# Mutations in a minibinder against a BMC circularly permuted domain-containing protein

The target is a BMC circularly permuted domain-containing protein from Bacillota.

Target sequence: MDCRIIKSPGENTLAILNRRKGSKEELGTPDAVGLVQGKLIEMICATDVAEKAVGVTIEDIRGSCPQNMILLAIFGDTASVTAAIEEIKRREKNGQW

Starting binder sequence: SRQARRIVRRIYRRSGRRNQRAAERQLGISPDEYAEVAYETVAEALEANPGGLSERQIRNIQWAIARRLRRRYERRQRNQ

Predicted structure:
Amino acid sequence: MDCRIIKSPGENTLAILNRRKGSKEELGTPDAVGLVQGKLIEMICATDVAEKAVGVTIEDIRGSCPQNMILLAIFGDTASVTAAIEEIKRREKNGQW
Amino acid sequence: SRQARRIVRRIYRRSGRRNQRAAERQLGISPDEYAEVAYETVAEALEANPGGLSERQIRNIQWAIARRLRRRYERRQRNQ
Repeated sequence: MDCRIIKSPGENTLAILNRRKGSKEELGTPDAVGLVQGKLIEMICATDVAEKAVGVTIEDIRGSCPQNMILLAIFGDTASVTAAIEEIKRREKNGQW
Repeated sequence: SRQARRIVRRIYRRSGRRNQRAAERQLGISPDEYAEVAYETVAEALEANPGGLSERQIRNIQWAIARRLRRRYERRQRNQ
């Protein structure tokens, strides 16, 4: 499972994500974006972890790869996004979904 | 203040009560403290924007609430 954090995302980066996200909810101007991609089972588990995290919103990003990969975006302030990503990584490593 | 309470209620509906409950579980923030910070954040934004708040501004307020709650948590960790 691949996890990345974009701090202070640029205007065009946010525009790409906004155009491809699954909801029509206002994106705002988040301080960070977490990106997670992996197998479908991993992505469903990671989505549940991020949904329960403090201070973030989550979106699926359309344009999924073949073979059941999806892209999860996690928006929020830098500390909240970092915490959500770290918890996803911890649960993957420990197998504790 | 009536306008501020209406916006706070809207924030609760959009994020659900998940953010409030997560802050309680993970940061030890009581429901009353969450409501206080949410109200203060919205009220300050309304004072700065007497014509009202856009959807973008309301989303940014949700980020600001989370930032403020984390700062309170960090201060408590330092104060024993």

All structures and outcomes described here are computational predictions, assessed at the binding interface, rather than measurements.

## R59Q

R59Q is predicted to be harmless, and the starting design remains the running best. Binder Arg59 forms a salt bridge with target Glu25 and hydrogen-bonds to the Glu26 backbone. Glutamine loses both interactions but still lies against target Glu26, Leu27 and Gly28, suggesting that the charge is dispensable.

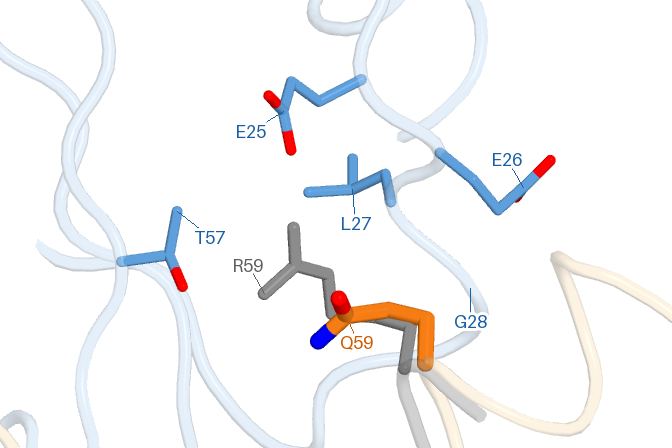
R59Q, with the old side chain gray, the new one orange, and target Glu25 to Gly28 and Thr57 blue. Dashes in these pictures mark polar contacts in a single prediction; a bond that most other predictions lack is treated as absent in the text.

## R56M + R70Q

Predicted affinity decreases sharply with R56M + R70Q. Binder Arg56 originally pairs with target Glu26, while binder Arg70 rests on target Ala79 and Ser80 and hydrogen-bonds to the latter. The variant has no reliable binding pose, and the two effects cannot be separated.

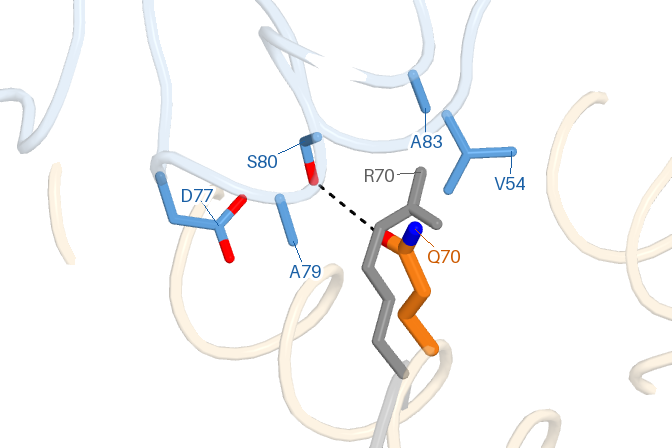
R70Q near target Asp77, Ala79, Ser80 and Ala83.

## A23V + Q26S

A23V + Q26S is predicted to be very damaging. Binder Ala23 only grazes target Val54, whereas binder Gln26 sits against it and hydrogen-bonds to the target's Lys52 backbone. Serine may be too short or valine too bulky, but the new arrangement is too uncertain to tell.

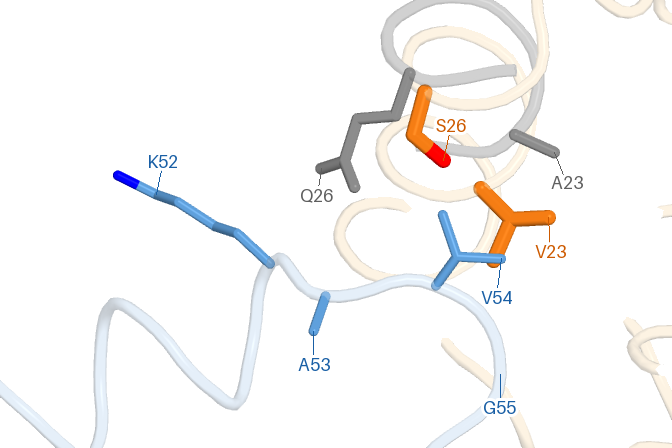
Q26S and A23V laid onto the earlier design's pose, beside target Lys52 to Gly55.

## L27A + R56M

With L27A + R56M, predicted affinity is far lower. Alanine shortens binder Leu27, which brushes target Val54, and neutral methionine cannot keep the salt bridge to target Glu26. Neither variant containing R56M docks convincingly, which casts suspicion on that mutation without isolating it.

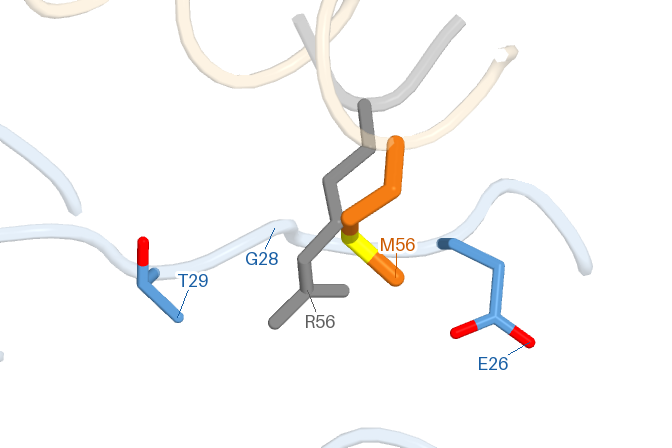
R56M beside target Glu26, Gly28 and Thr29.

## Q26I + W63L

Q26I + W63L is predicted to be highly harmful. Binder Trp63 spreads across target Pro30, Val56, Thr57, Phe75 and Gly76, a surface that leucine probably cannot cover. Isoleucine also lacks the amide that bonds to the target's Lys52 backbone. Either loss could explain why no dependable complex emerges.

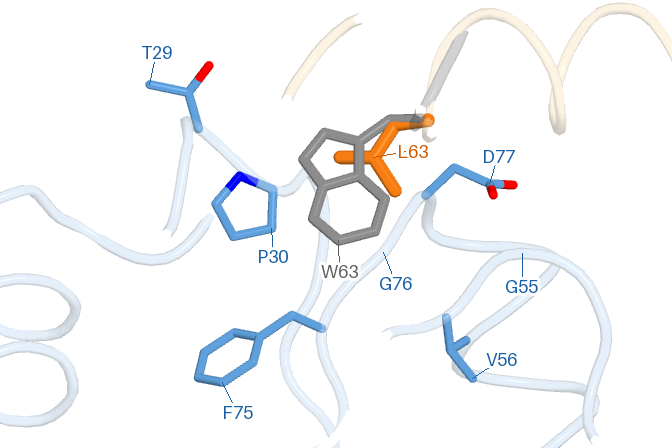
W63L laid onto the earlier design's pose, near target Pro30, Val56, Phe75 and Gly76.

## R59Y

Predicted affinity decreases greatly with R59Y alone. The contacts of binder Arg59 along the target's Glu25 to Gly28 loop give way to an uncertain pose. Since glutamine is tolerated here, the rigid aromatic ring is a likelier cause than the missing charge.

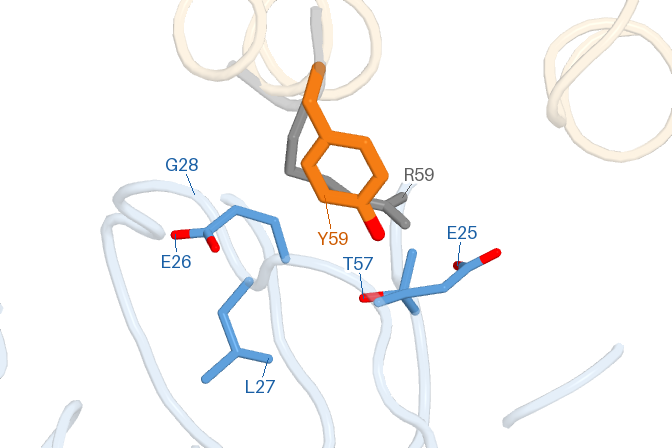
R59Y beside target Glu25 to Gly28 and Thr57.

## R59Y + A66N

R59Y + A66N is predicted to be severely damaging. Binder Ala66 lightly touches target Gly55, Asp77 and Ser80, but the variant cannot be placed reliably. Tyrosine alone does comparable harm, so the asparagine's effect is unknown.

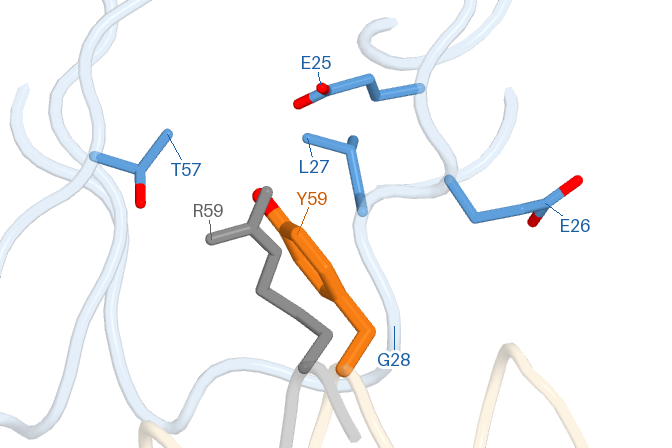
R59Y in the double mutant, with target Glu25 to Gly28 and Thr57.

## R18K

R18K is predicted to be helpful, and this variant becomes the running best. Binder Arg18 forms a salt bridge with target Glu51; lysine stays against that residue but hydrogen-bonds to its backbone. Elsewhere, binder Arg59 gains a hydrogen bond to target Thr57, and one to target Thr29 passes from binder Asn60 to Arg56. The smaller side chain may let the binder settle more favorably.

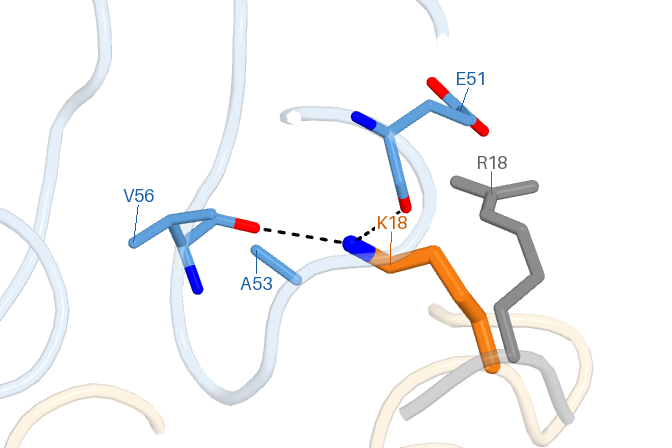
R18K near target Glu51, Ala53 and Val56.

## L27F + A48Q + Q62D

Predicted affinity increases with L27F + A48Q + Q62D, and all three are carried forward. Like the leucine before it, binder Phe27 lies against target Val54, perhaps offering more hydrophobic surface. Binder positions 48 and 62 make no persistent target contact before or after. The hydrogen bond to the target's Lys52 backbone moves from binder Gln26 to Arg25. No single mutation can be credited.

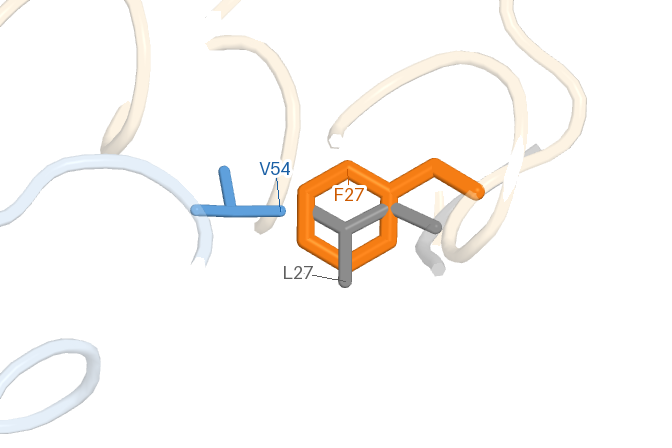
L27F beside target Val54.

## R25Q + W63R

Against the new running best, R25Q + W63R has much lower predicted affinity. It replaces both the arginine bonded to target Lys52 and the tryptophan that covers target Pro30 and Phe75 and now hydrogen-bonds to Thr57. The resulting pose is unreliable, plausibly because a charged side chain suits that largely nonpolar patch poorly.

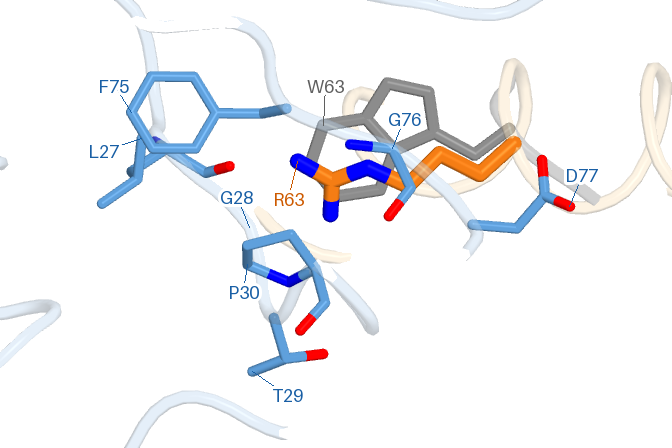
W63R laid onto the earlier design's pose, near target Gly28, Pro30, Phe75 and Gly76.

## R59M + R70L

R59M + R70L is predicted to be very harmful. These nonpolar side chains cannot reproduce the polar bonds from binder Arg59 to target Glu25, Glu26 and Thr57, or from binder Arg70 to target Ser80. No trustworthy pose remains to show which loss matters more.

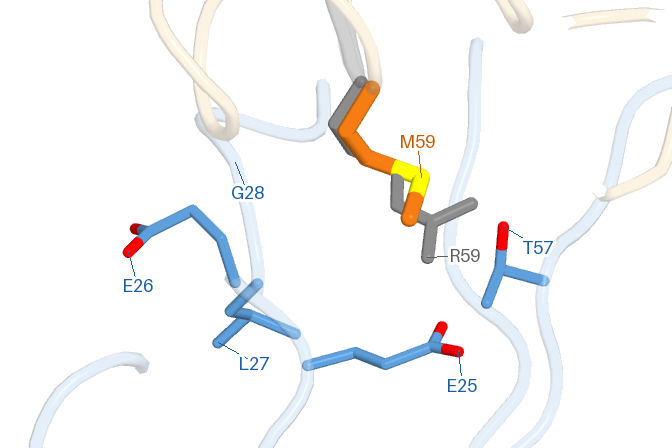
R59M beside target Glu25 to Gly28 and Thr57.

## N19H + N60S + R67H

Predicted affinity is far lower for N19H + N60S + R67H. Binder Asn60 hydrogen-bonds to both the backbone and side chain of target Thr29, whereas serine keeps only the backbone bond. Binder position 19 stays marginal, and position 67 still meets target Asp77. Binder Arg59 also loses its bond to target Thr57. Looser anchoring may contribute, though these modest changes do not fully explain so large a decrease.

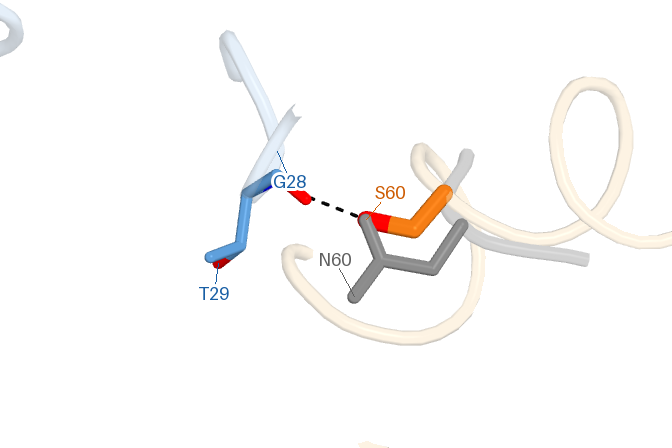
N60S beside target Gly28 and Thr29.

## K18L + R25E + R56L

K18L + R25E + R56L is predicted to be strongly damaging. Binder positions 18 and 25 lose their hold on target Glu51 and Lys52, respectively. Binder Leu56 touches only target Gly28, with no salt bridge to Glu26. Removing positive charges beside two target glutamates is a plausible cause.

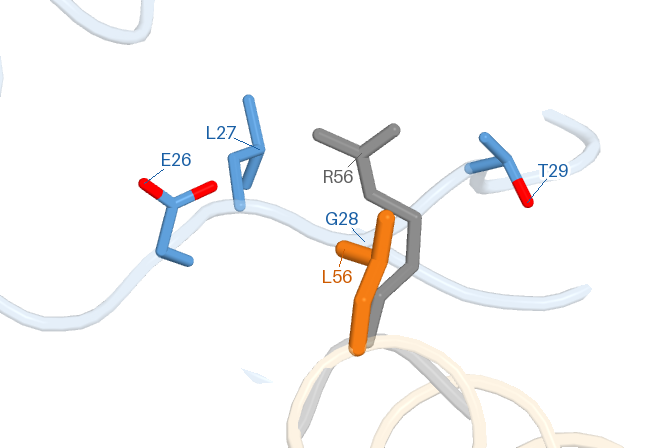
R56L beside target Glu26 to Thr29.

## A22F + R59Y + N60E

With A22F + R59Y + N60E, predicted affinity decreases steeply, and the binder's placement becomes doubtful. Binder Ala22 sits against target Val54, where phenylalanine may not fit, and glutamate lacks the hydrogen-bond donor that binder Asn60 can offer target Thr29. However, R59Y could account for the outcome by itself.

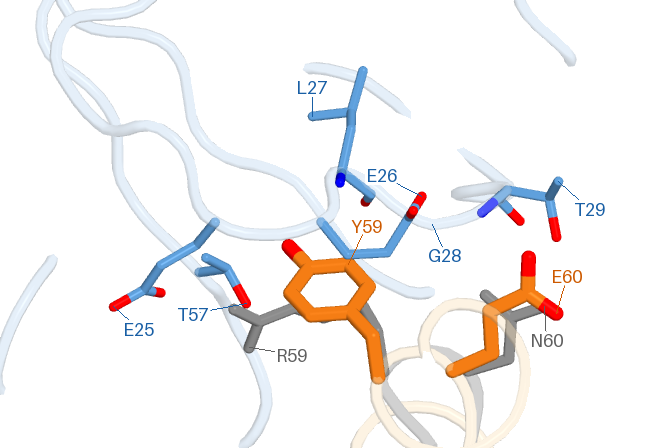
R59Y and N60E laid onto the earlier design's pose, with target Glu25 to Thr29 and Thr57.

## R71E

R71E is predicted to be tolerated, but brings no clear gain and is not kept. Neither side chain steadily contacts the target. Binder Lys18 gains a salt bridge to target Glu51 while binder Arg59 loses its own to target Glu25, changes that may offset each other.

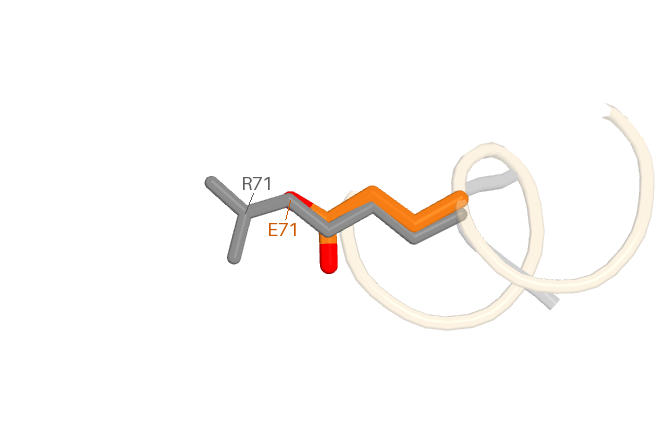
R71E, with no target residue close enough to draw.

## R70A

Predicted affinity is much lower with R70A, which leaves no well-defined complex. Alanine lacks both the reach of binder Arg70 toward target Ala79 and the group that bonds to target Ser80. This single mutation suggests that the arginine is an anchor, consistent with the variants containing R70Q and R70L.

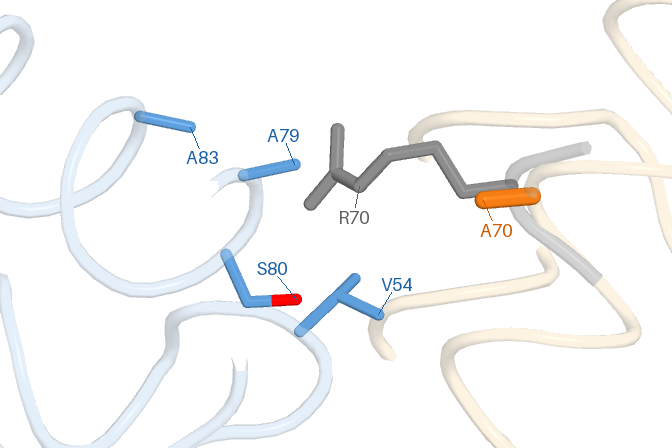
R70A near target Val54, Ala79, Ser80 and Ala83.

## E55R + D62N

E55R + D62N is predicted to be harmful. Binder position 55 touches target Glu26 before and after, with no new salt bridge despite the now complementary charge, and binder position 62 still lacks a stable target contact. The contacts do not explain the decrease.

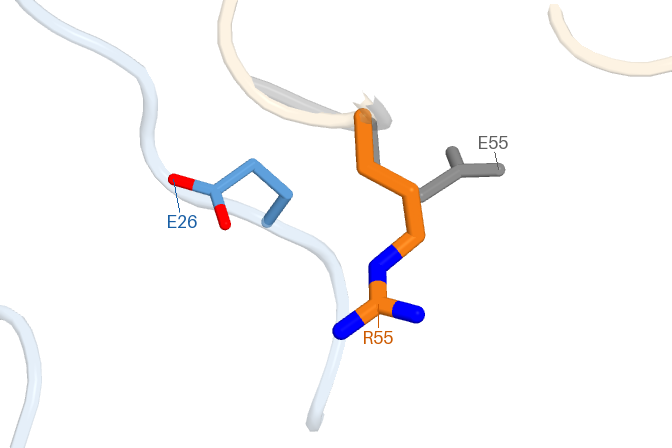
E55R beside target Glu26.

## R25D + R78A

R25D + R78A is predicted to be advantageous and is carried forward. Binder position 25 gives up its hydrogen bond to the target's Lys52 backbone, which binder Gln26 regains. Binder Asn19 now bonds to the target's Gly55 backbone, and binder Arg70 adds packing against target Ser80. Binder position 78 has no lasting target contact in either form, so the benefit appears indirect and cannot be assigned to one mutation.

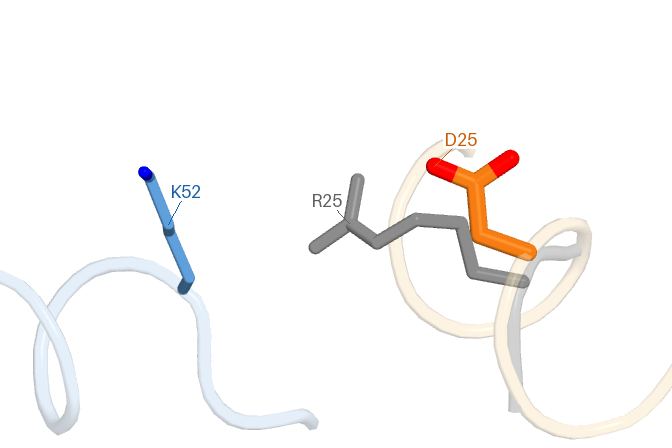
R25D beside target Lys52.

## R18K + R25D + L27F + A48Q + Q62D + R78A

The best design overall combines these six mutations. Its interface is modelled with confidence, and its predicted affinity is far higher than that of the starting design.

Final binder sequence: SRQARRIVRRIYRRSGRKNQRAAEDQFGISPDEYAEVAYETVAEALEQNPGGLSERQIRNIDWAIARRLRRRYERRQANQ

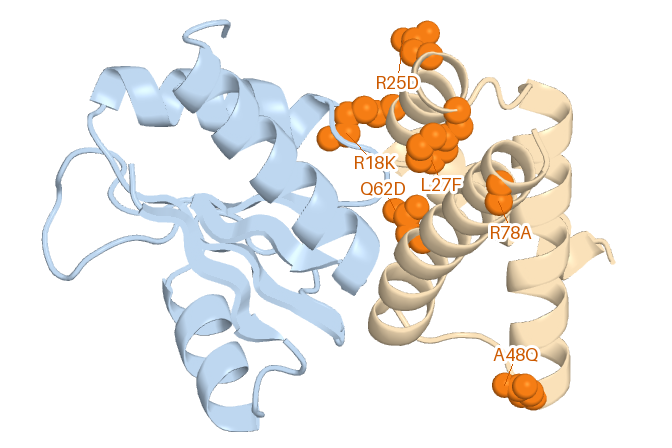
The whole final complex, with the target pale blue, the binder pale orange and side chains that differ from the start as orange spheres.

## What the predictions favor

The predictions favor a binder that engages this target with two helices. One carries Trp63, a broad aromatic over target Pro30 and Phe75, and Arg70, a long hydrogen-bond donor at target Ala79 and Ser80. It also lines the target's Glu25 to Thr29 loop with positive Arg56, flexible and polar Arg59 (or glutamine), and the amide of Asn60.

On the other binder helix, lysine is preferred to arginine at position 18, facing target Glu51. Small Ala22, Gln26 and hydrophobic Phe27 gather around target Val54, while the amides of binder Asn19 and Gln26 bond to the target backbone.

The clearest changes to avoid are tyrosine at binder position 59 and alanine at 70, each predicted to be very damaging alone. Replacing binder Gln26, Arg56, Asn60 or Trp63 also looks unfavorable, although that evidence comes only from combined mutations.